User: What chemical problem does the site on RimI, a Eubacteriales acetylase of ribosomal protein S18, pose for a nanobody?

Expert: It mixes aromatic and aliphatic side chains with charges of both signs. A binder has to cover the greasy surface while giving partners to the polar groups it buries. All structures and binding outcomes here are predictions, with no measured affinities behind them.

User: Here is the target: MDFQVIRATREFAFDMGYVHSCSWQEAYTGIIPDEIIKTFTPENRAKIFLDVLENPLEEYYLFKVDDRPAGIASLAKSHEKNMPNYIGEIYSIYFHPDFWGTEVTQKGFQFCINRLKDLGFSEITIWVLNDNLRAKRFYERNGFKLDGNSKEIEIGVKLLEVRYSKRIL

And the starting nanobody: QVQLVESGGGLVRPGGSLRLSCAASGSLYSANSVGWYRQAPGKQRELVARIESDDSTDYADSVKGRFTISRDNAKNAVYLQMNSLKPEDTAVYYCNAWRSRHFLGYYWGQGTQVTVSS

Predicted structure:
């Protein structure tokens, strides 16, 4: 297995859109309204990444396995108001469903943790839809814990997000 | 889906003021940043001002000291106060919301025309 981490540029927007579309279709059927999920085509998501990657506000990454797009992530300092400077955030992390439950998800996730540590953060937060049980179990296996914070997000319908956190050394 | 609606554009004389408003059908609180961009005829779209979720702001050099971006969470709106307007400020002004978590993406409004002339 040849696992690559690529700092994303506009060149990779279509690969990122493909992974995002595939992951969302599998992860959020039954949670997010079908009419919303149907609009998250590879092409539509690629257009979003073309915009974002022109002047990115966060660090964006593409993970590849044997030249296949396998995962995407974004990370930076916490987006939340009044958070201490030592708190970083994995803003998003998604893997193509073919790689779920494989070492690929672990490698990509560990890269994000290590990168945030290298950037000087000592604690990491992740927001996740409360109904995304697969992601919640994955974060818990990696030592993240619910920290009691939650908020609503609207993706065609009101959904609950919950925050996980982990101190890193 | 979030829909963004701009208002407050119009015709104003040089030296005048306008306040642009960006309202959303969904919560702007979930947006990591909200910004104003403008596009003059024959020019590329450019960032004017941006406000982050932690209320930090960024401005184009050409508008610093004259324009102020602000957020009103109670009204679910972001504003651009434009003072000391110049003919060079003539453009279509667009509101933009970046929802970075979950890769939800950029959302753009339809634009509002600002014209500065005698």
């Amino acid at each position: 297995m040849d696992f690559q981490v690529i700092r994303a540029t506009r060149e990779f927007a279509f690969d990122m859109g493909y992974v995002h579309s595939c992951s969302w279709q599998e992860a959020y059927t039954g949670i997010i309204p079908d009419e919303i999920i149907k609009t998250f085509t590879p092409e539509n998501r690629a257009k979003i990444f073309l915009d974002v990657l022109e002047n990115p506000l966060e660090e964006y990454y593409l993970f590849k396995v044997d030249d296949r797009p396998a995962g995407i992530a974004s990370l930076a300092k916490s987006h939340e108001k009044n958070m201490p400077n030592y708190i970083g955030e994995i803003y998003s992390i998604y893997f193509h469903p073919d790689f779920w439950g494989t070492e690929v998800t672990q490698k990509g996730f560990q890269f994000c943790i290590n990168r945030l540590k290298d950037l000087g953060f000592s604690e990491i937060t992740i927001w996740v839809l409360n109904d995304n049980l697969r992601a919640k179990r994955f974060y818990e296996r990696n030592g993240f814990k619910l920290d009691g914070n939650s908020k609503e997000i609207e993706i065609g319908v009101k959904l609950l997000e919950v925050r996980y956190s982990k101190r890193i050394l | 889906q979030v829909q963004l609606v701009e208002s407050g554009g119009g015709l104003v004389r040089p030296g005048g003021s306008l306040r642009l408003s960006c309202a959303a059908s969904g919560s702007l609180y979930s947006a990591n940043s909200v910004g104003w961009y403008r596009q003059a005829p024959g020019k590329q779209r450019e960032l004017v001002a941006r406000i982050e979720s932690d209320d930090s702001t960024d401005y184009a050099d050409s508008v610093k000291g004259r324009f102020t971006i602000s957020r009103d969470n109670a009204k679910n709106a972001v504003y651009l106060q434009m003072n000391s307007l110049k003919p060079e400020d003539t453009a279509v002004y667009y509101c933009n919301a970046w929802r970075s978590r979950h890769f939800l993406g950029y959302y753009w409004g339809q634009g509002t025309q600002v014209t500065v002339s005698s």

Numbering is sequential along each chain, rather than by an antibody scheme. Each variant is built on the incumbent, the best design so far, and compared with it.

The first has Phe103Asn and Leu104Gln in CDR3. Phe103 nestles among target residues including His20, Phe49, Tyr60, Ile72 and Tyr94, while Leu104 meets the target's Trp24, Phe40 and Ile155. Does this enhance binding?

Expert: No, predicted binding falls sharply, and no reliable pose emerges. Polar amides probably make poor replacements in such hydrophobic surroundings, though the pair cannot be separated.

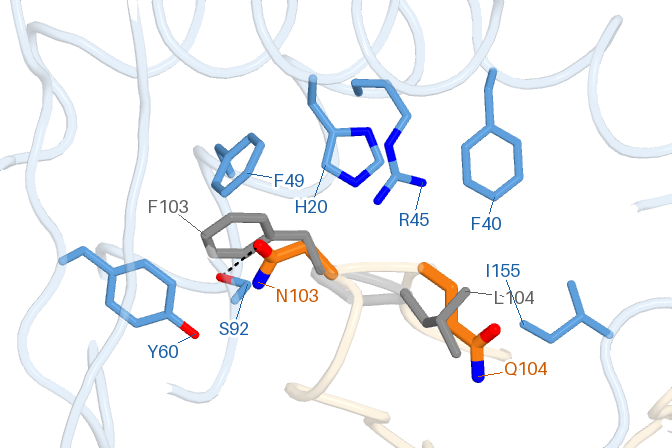
Phe103Asn and Leu104Gln near target His20, Phe40, Phe49 and Tyr60, with old side chains gray, new ones orange and target residues blue. Only one of the repeated predictions is pictured each time, with dashes for its possible hydrogen bonds; some don't hold up in repeat predictions, and the text doesn't count them.

User: Next are Gly105Tyr and Tyr106Arg in CDR3. Gly105 grazes the target's Arg45 and Ile48, and Tyr106 rests on its Asp51 and Val52. Is this a better binder?

Expert: No, it is predicted to be poorer, and its placement is uncertain. Replacing glycine may crowd or stiffen the loop, and arginine may not reproduce the tyrosine ring's packing.

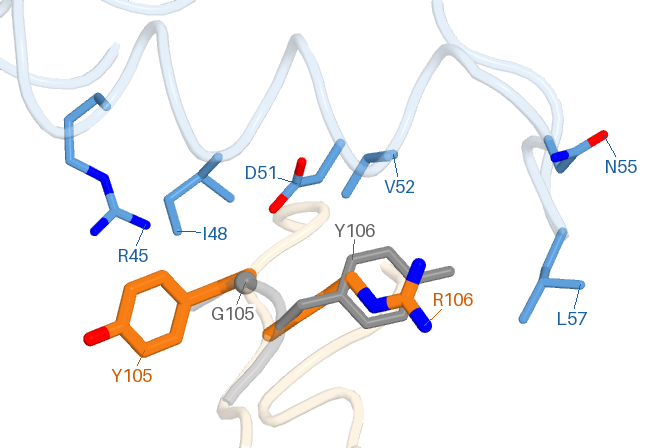
Gly105Tyr and Tyr106Arg, overlaid on the earlier pose, near target Arg45, Ile48, Asp51 and Val52.

User: How would you classify Ser30Asp in CDR1 with Asp54Ser in CDR2? Ser30 brushes the target's Ile153, and Asp54 forms a salt bridge with its Lys77.

Expert: Affinity-enhancing in the prediction, so both carry forward. Asp30 still only brushes Ile153, and Ser54 gives up the bridge. Elsewhere, the binder's Trp98 gains packing on target Ile48 and a hydrogen bond to Tyr60. CDR3 may sit better, but the local contacts do not explain the gain.

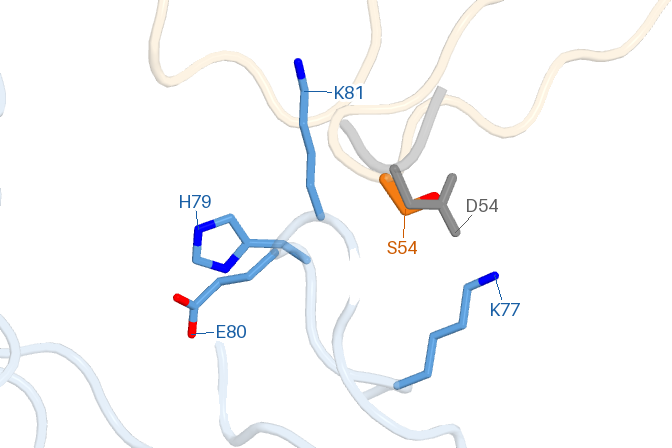
Asp54Ser beside target Lys77, His79, Glu80 and Lys81.

User: Take Ser53Lys in CDR2 and Arg99Tyr in CDR3. Ser53 lies against target His79 and hydrogen-bonds to its backbone, while Arg99 bonds to the backbone of target Glu154. Does binding improve?

Expert: No, computed binding is much weaker, with no dependable pose. Either backbone hydrogen bond might matter, and lysine may be too long for serine's place.

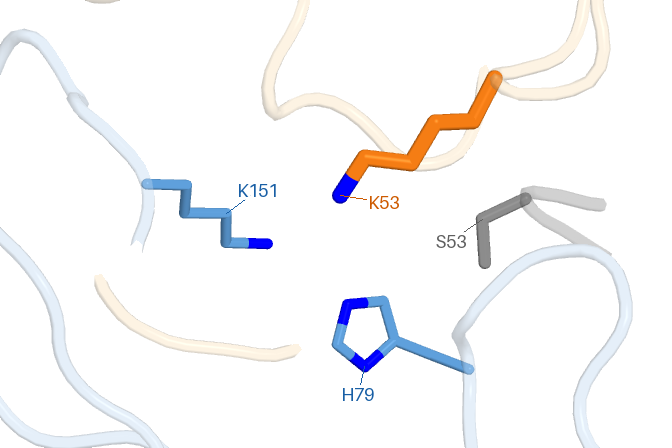
Ser53Lys near target His79 and Lys151.

User: Now Arg99Tyr comes with Ser100Arg. Arg99 has that Glu154 bond, and Ser100 hydrogen-bonds to target Glu58 and, through its backbone, to Ser92. Better or poorer?

Expert: Poorer, as modelled. Tyr99 finds no lasting contact. Arg100 makes a salt bridge with Glu58, but the Ser92 bond disappears, as does the bond from the binder's Trp98 to target Tyr60. The bulkier residues may displace the loop at a cost the bridge cannot repay.

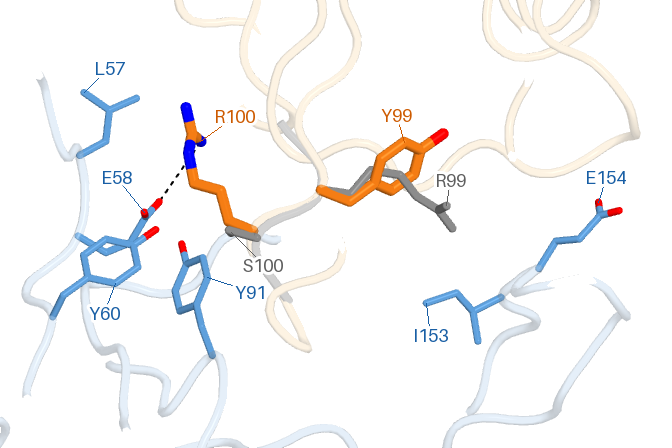
Arg99Tyr and Ser100Arg near target Glu58, Tyr60, Tyr91 and Glu154.

User: Classify Glu52Asn in CDR2 with Leu104Phe. Glu52 skims the target's Leu57 and Lys77, and Leu104 contacts its Trp24, Ile153 and Ile155.

Expert: Predicted to be affinity-enhancing, and both join the incumbent. Asn52 settles against Leu57, and Phe104 meets Trp24, Phe40 and Ile155. The binder's Asp30 now pairs with target Lys151, and its Arg50 bonds to the Glu54 backbone, although its Asp55, Arg99 and Ser100 lose polar contacts. A neutral residue beside leucine and a ring among aromatics both plausibly help, but neither is isolated.

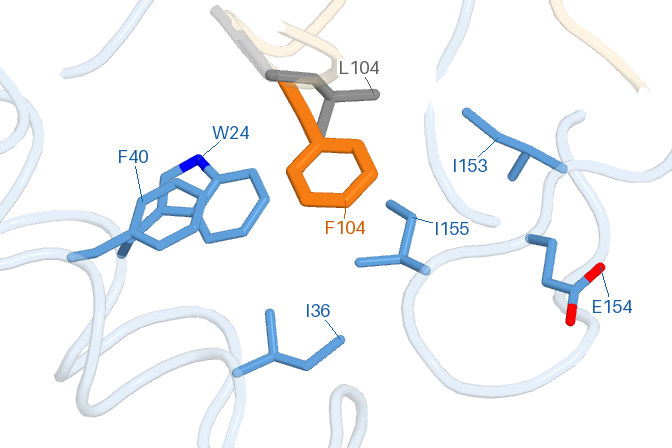
Leu104Phe among target Trp24, Phe40, Ile153 and Ile155.

User: What about Arg101Asn in CDR3? Arg101 lies against the target's His79, Tyr91 and Trp127, hydrogen-bonds to His79 and bridges to Glu161, close to the like-charged Lys151. Does it enhance binding?

Expert: No, predicted binding is essentially unaltered, and Arg101 stays. Asn101 hydrogen-bonds to target Glu89 and the Tyr91 backbone. These bonds, with relief from charge repulsion, may offset what arginine provides.

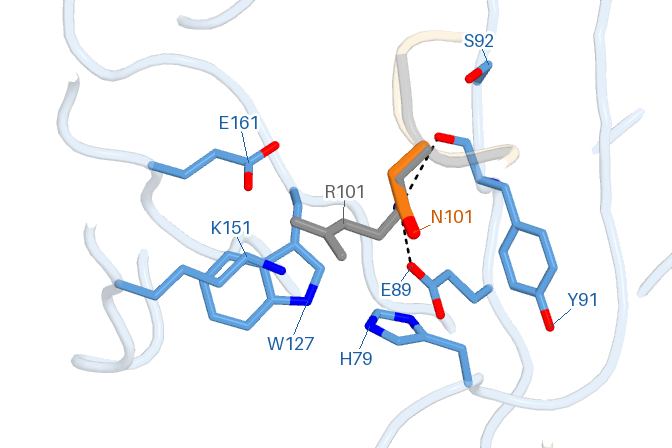
Arg101Asn near target His79, Glu89, Tyr91, Lys151 and Glu161.

User: Consider Phe103His with Phe104Leu. Phe103 fills the target pocket around Phe49, Tyr60 and Tyr94, and Phe104 covers Trp24, Phe40 and Ile155. Is this the better binder?

Expert: No, it is expected to be poorer. Both new residues make only glancing contact, around target Phe40 and Arg45. Since leucine packs well at 104 in earlier designs, the smaller, more polar histidine is the likelier cause.

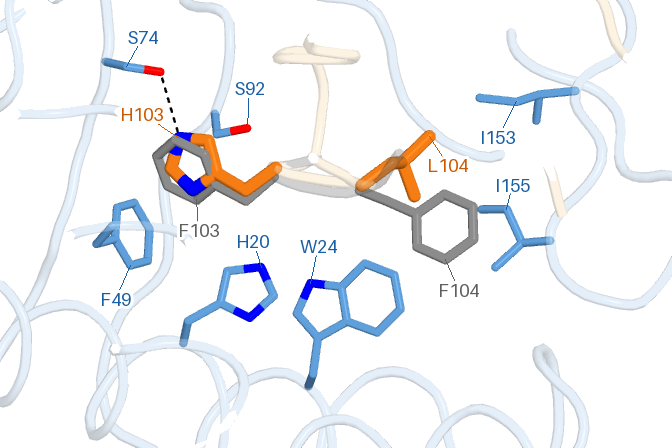
Phe103His and Phe104Leu near target His20, Trp24, Phe49 and Ile155.

User: How does Ser53Lys classify alone, replacing the serine that bonds to the backbone of target His79?

Expert: Strongly affinity-reducing in the model. Lys53 still touches His79 but lacks the hydrogen bond, and the binder's Arg50 and Ser100 lose contacts too. This suggests that a short hydroxyl side chain helps seat the nanobody. Lysine could also account for the earlier result alongside Arg99Tyr.

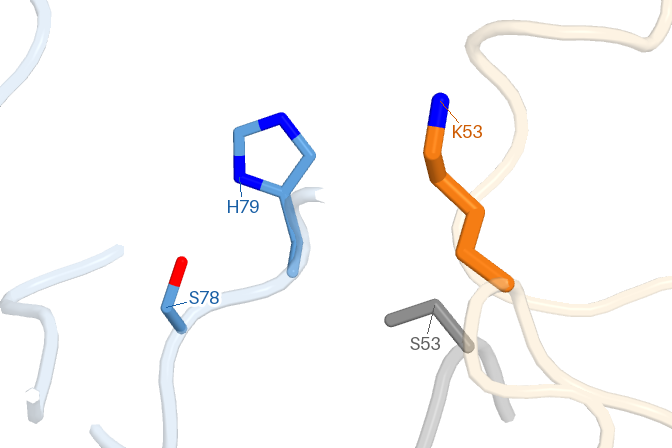
Ser53Lys beside target Ser78 and His79.

User: Does Arg50Tyr in CDR2 enhance binding? Arg50 leans on target Leu57 and hydrogen-bonds to the backbone of Asp51, Glu54 and Asn55.

Expert: No, it reduces predicted binding. Tyr50 keeps the Leu57 contact but none of those bonds, and the binder's Asp30 loses its salt bridge. Arginine can donate to several carbonyls at this helix end, which a lone hydroxyl probably cannot match.

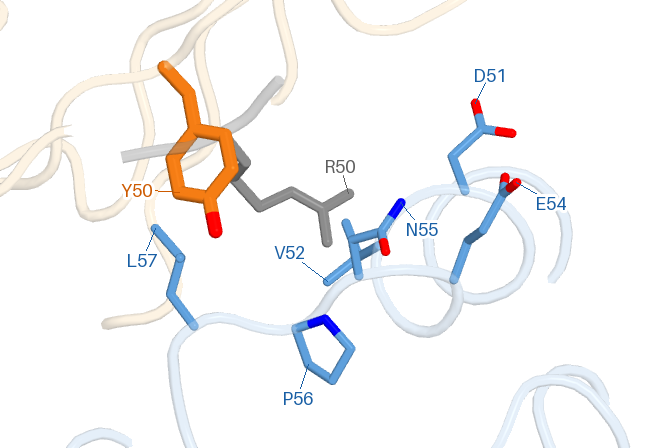
Arg50Tyr near target Asp51, Glu54, Asn55 and Leu57.

User: Next come Arg101Thr and Tyr106Thr. Arg101 reaches the target's His79, Tyr91, Trp127 and Glu161. Tyr106 now covers its Ile48 and Asp51, hydrogen-bonding to the latter. How do they compare with the incumbent?

Expert: The variant is a far poorer binder by prediction. Thr101 retains only Tyr91, and Thr106 only Ile48. Threonine probably lacks the necessary reach. The tolerance for asparagine at 101 points toward position 106, though threonine need not behave like asparagine.

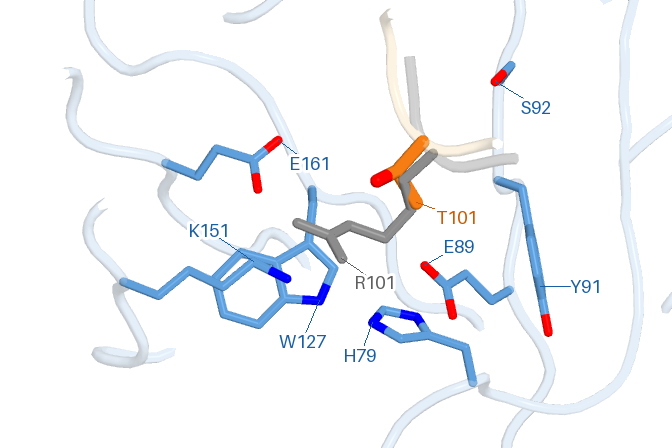
Arg101Thr near target His79, Tyr91, Trp127 and Glu161.

User: Classify Asn52Leu with Thr57His, both in CDR2. Asn52 sits against target Leu57, which Thr57 just grazes.

Expert: Affinity-reducing, as computed. Leu52 keeps the contact, while His57 has no consistent partner. The binder's Arg50 and Ser100 lose hydrogen bonds, although its Asp55 regains a bridge to target Lys81. The extra bulk may shift the nanobody, but either substitution could be responsible.

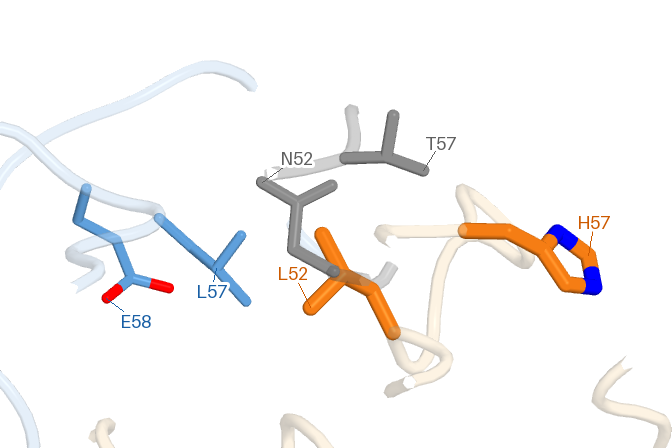
Asn52Leu and Thr57His near target Leu57 and Glu58.

User: Does Asp58Ala in CDR2 with Tyr106Ser enhance binding? Asp58 lightly touches the target's Asn55 and Leu57, and Tyr106 engages its Ile48 and Asp51.

Expert: No, predicted binding drops steeply. Ala58 remains peripheral, Ser106 hardly reaches tyrosine's partners, and the binder's Arg50 loses bonds to target Glu54 and Asn55. The missing ring is the likelier cause, though this pair alone cannot establish that.

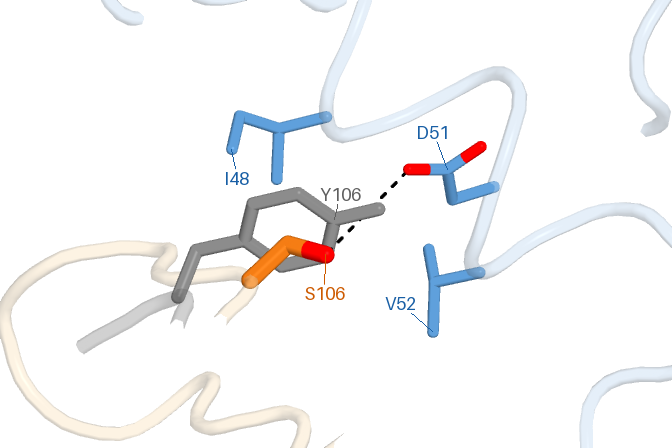
Tyr106Ser beside target Ile48, Asp51 and Val52.

User: Asp30Ile replaces the CDR1 residue that bridges to target Lys151. Is that a better binder?

Expert: No, it is predicted to be much poorer, and cannot be placed with confidence. Isoleucine cannot pair with lysine. Yet the starting serine allows a pose without that bridge, so a branched, greasy side chain may itself be unwelcome.

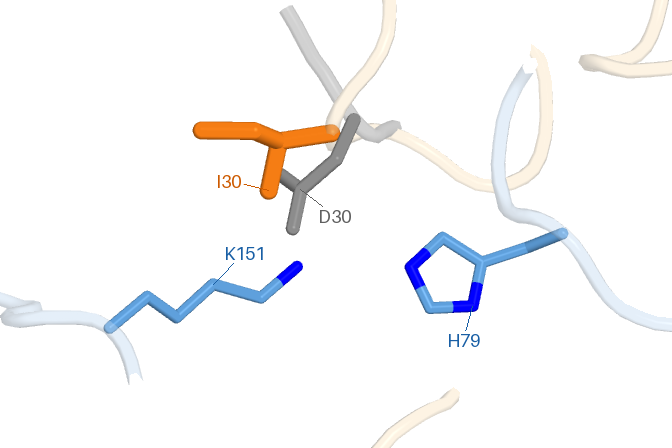
Asp30Ile near target His79 and Lys151.

User: How would you classify Trp98Leu with Arg101Gln in CDR3? Trp98 spans the target's Ile48 and Val52 and hydrogen-bonds to Tyr60. Arg101 has its contacts from His79 to Glu161.

Expert: Affinity-reducing in the prediction. Leu98 keeps only Ile48, while Gln101 bonds to target His79 and Glu89 and rests on Tyr91. With another amide tolerated at 101, losing tryptophan's broad ring and hydrogen-bond donor seems the more probable cause.

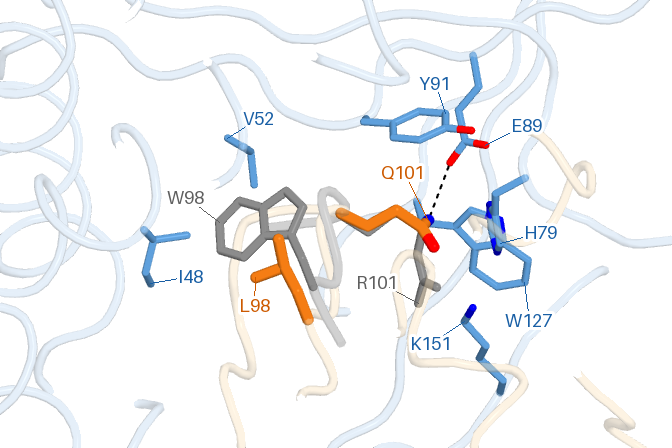
Trp98Leu and Arg101Gln near target Ile48, Val52, His79, Glu89 and Tyr91.

User: Does Asp58Ala alone enhance binding? The aspartate has only those light contacts with target Asn55 and Leu57.

Expert: Yes, it enhances predicted binding and carries forward. Ala58 touches the same residues just as lightly, so contacts do not explain the gain. Removing a negative charge near an acidic stretch of the target may help. The result also implicates Tyr106Ser in the earlier pair's decline.

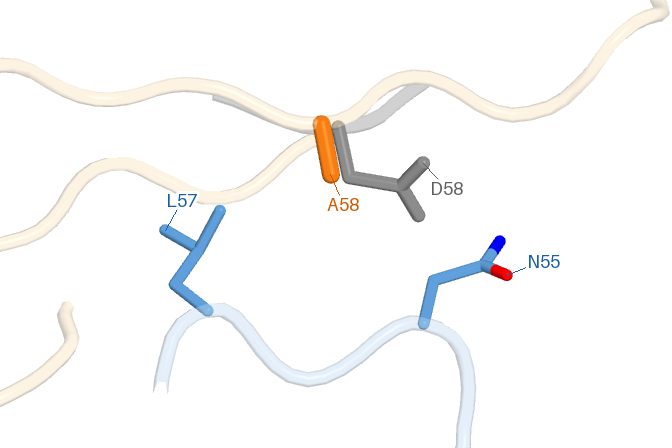
Asp58Ala beside target Asn55 and Leu57.

User: Take Trp98Leu with Ser100Thr. Trp98 contacts the target's Ile48, Val52 and Tyr60. Ser100 now hydrogen-bonds to its Tyr60, Ser74 and Ser92 and lies against Tyr91. Better or poorer?

Expert: Far poorer, as modelled. Leu98 holds only Val52, and Thr100 keeps only its backbone bond to Ser92. Leucine again covers less surface, and threonine's added methyl may disturb a tight polar site, but their shares are unresolved.

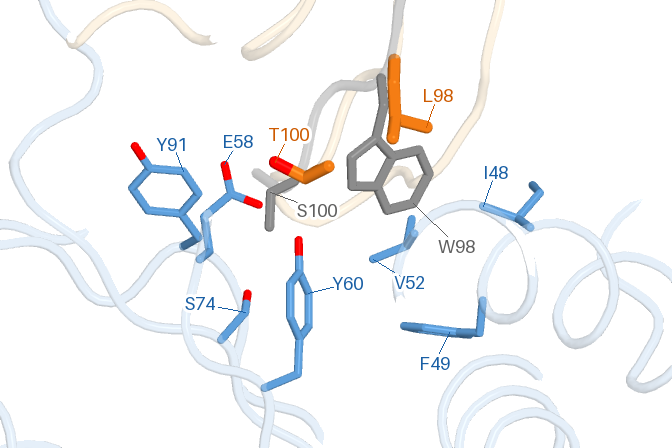
Trp98Leu and Ser100Thr near target Ile48, Val52, Tyr60, Ser74 and Tyr91.

User: Which design is best overall?

Expert: The one carrying Ser30Asp, Glu52Asn, Asp54Ser, Asp58Ala and Leu104Phe. It is predicted to bind far better than the start, with a confidently modelled interface.

Its sequence is: QVQLVESGGGLVRPGGSLRLSCAASGSLYDANSVGWYRQAPGKQRELVARINSSDSTAYADSVKGRFTISRDNAKNAVYLQMNSLKPEDTAVYYCNAWRSRHFFGYYWGQGTQVTVSS

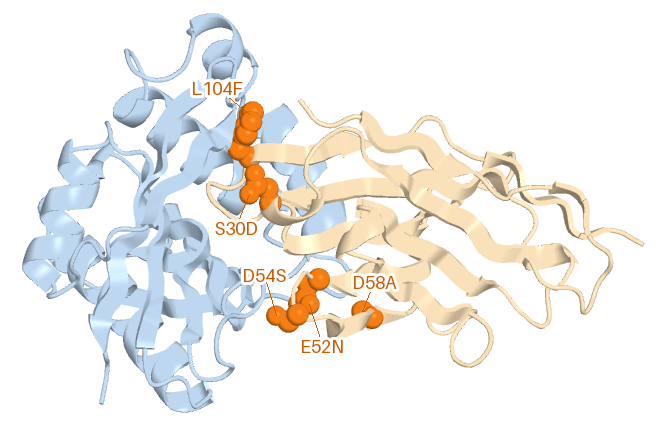
The final complex, with the target pale blue, the binder pale orange and side chains that differ from the start as orange spheres.

User: What does this target want from a binder?

Expert: The predictions favor an aromatic CDR3. The binder's Phe103 fills the pocket around target Phe49, Tyr60 and Tyr94, and Phe104 covers Trp24, Phe40 and Ile155. Its Trp98 and Tyr106 lie along the target helix bearing Ile48, Asp51 and Val52. Its His102, never varied, adds a network of hydrogen bonds.

Around that core, they favor precisely sized polar groups on the binder: serines at 53 and 100, Arg50 reaching target backbone carbonyls, and Asp30 facing target Lys151. Position 101 accepts arginine or asparagine. Position 58 prefers alanine to aspartate, and the neutral residues at 52 and 54 belong to favorable pairs.

The predictions argue against shrinking the aromatics or making them polar, enlarging those serines, putting isoleucine at 30, or trading packing and backbone hydrogen bonds for a new salt bridge.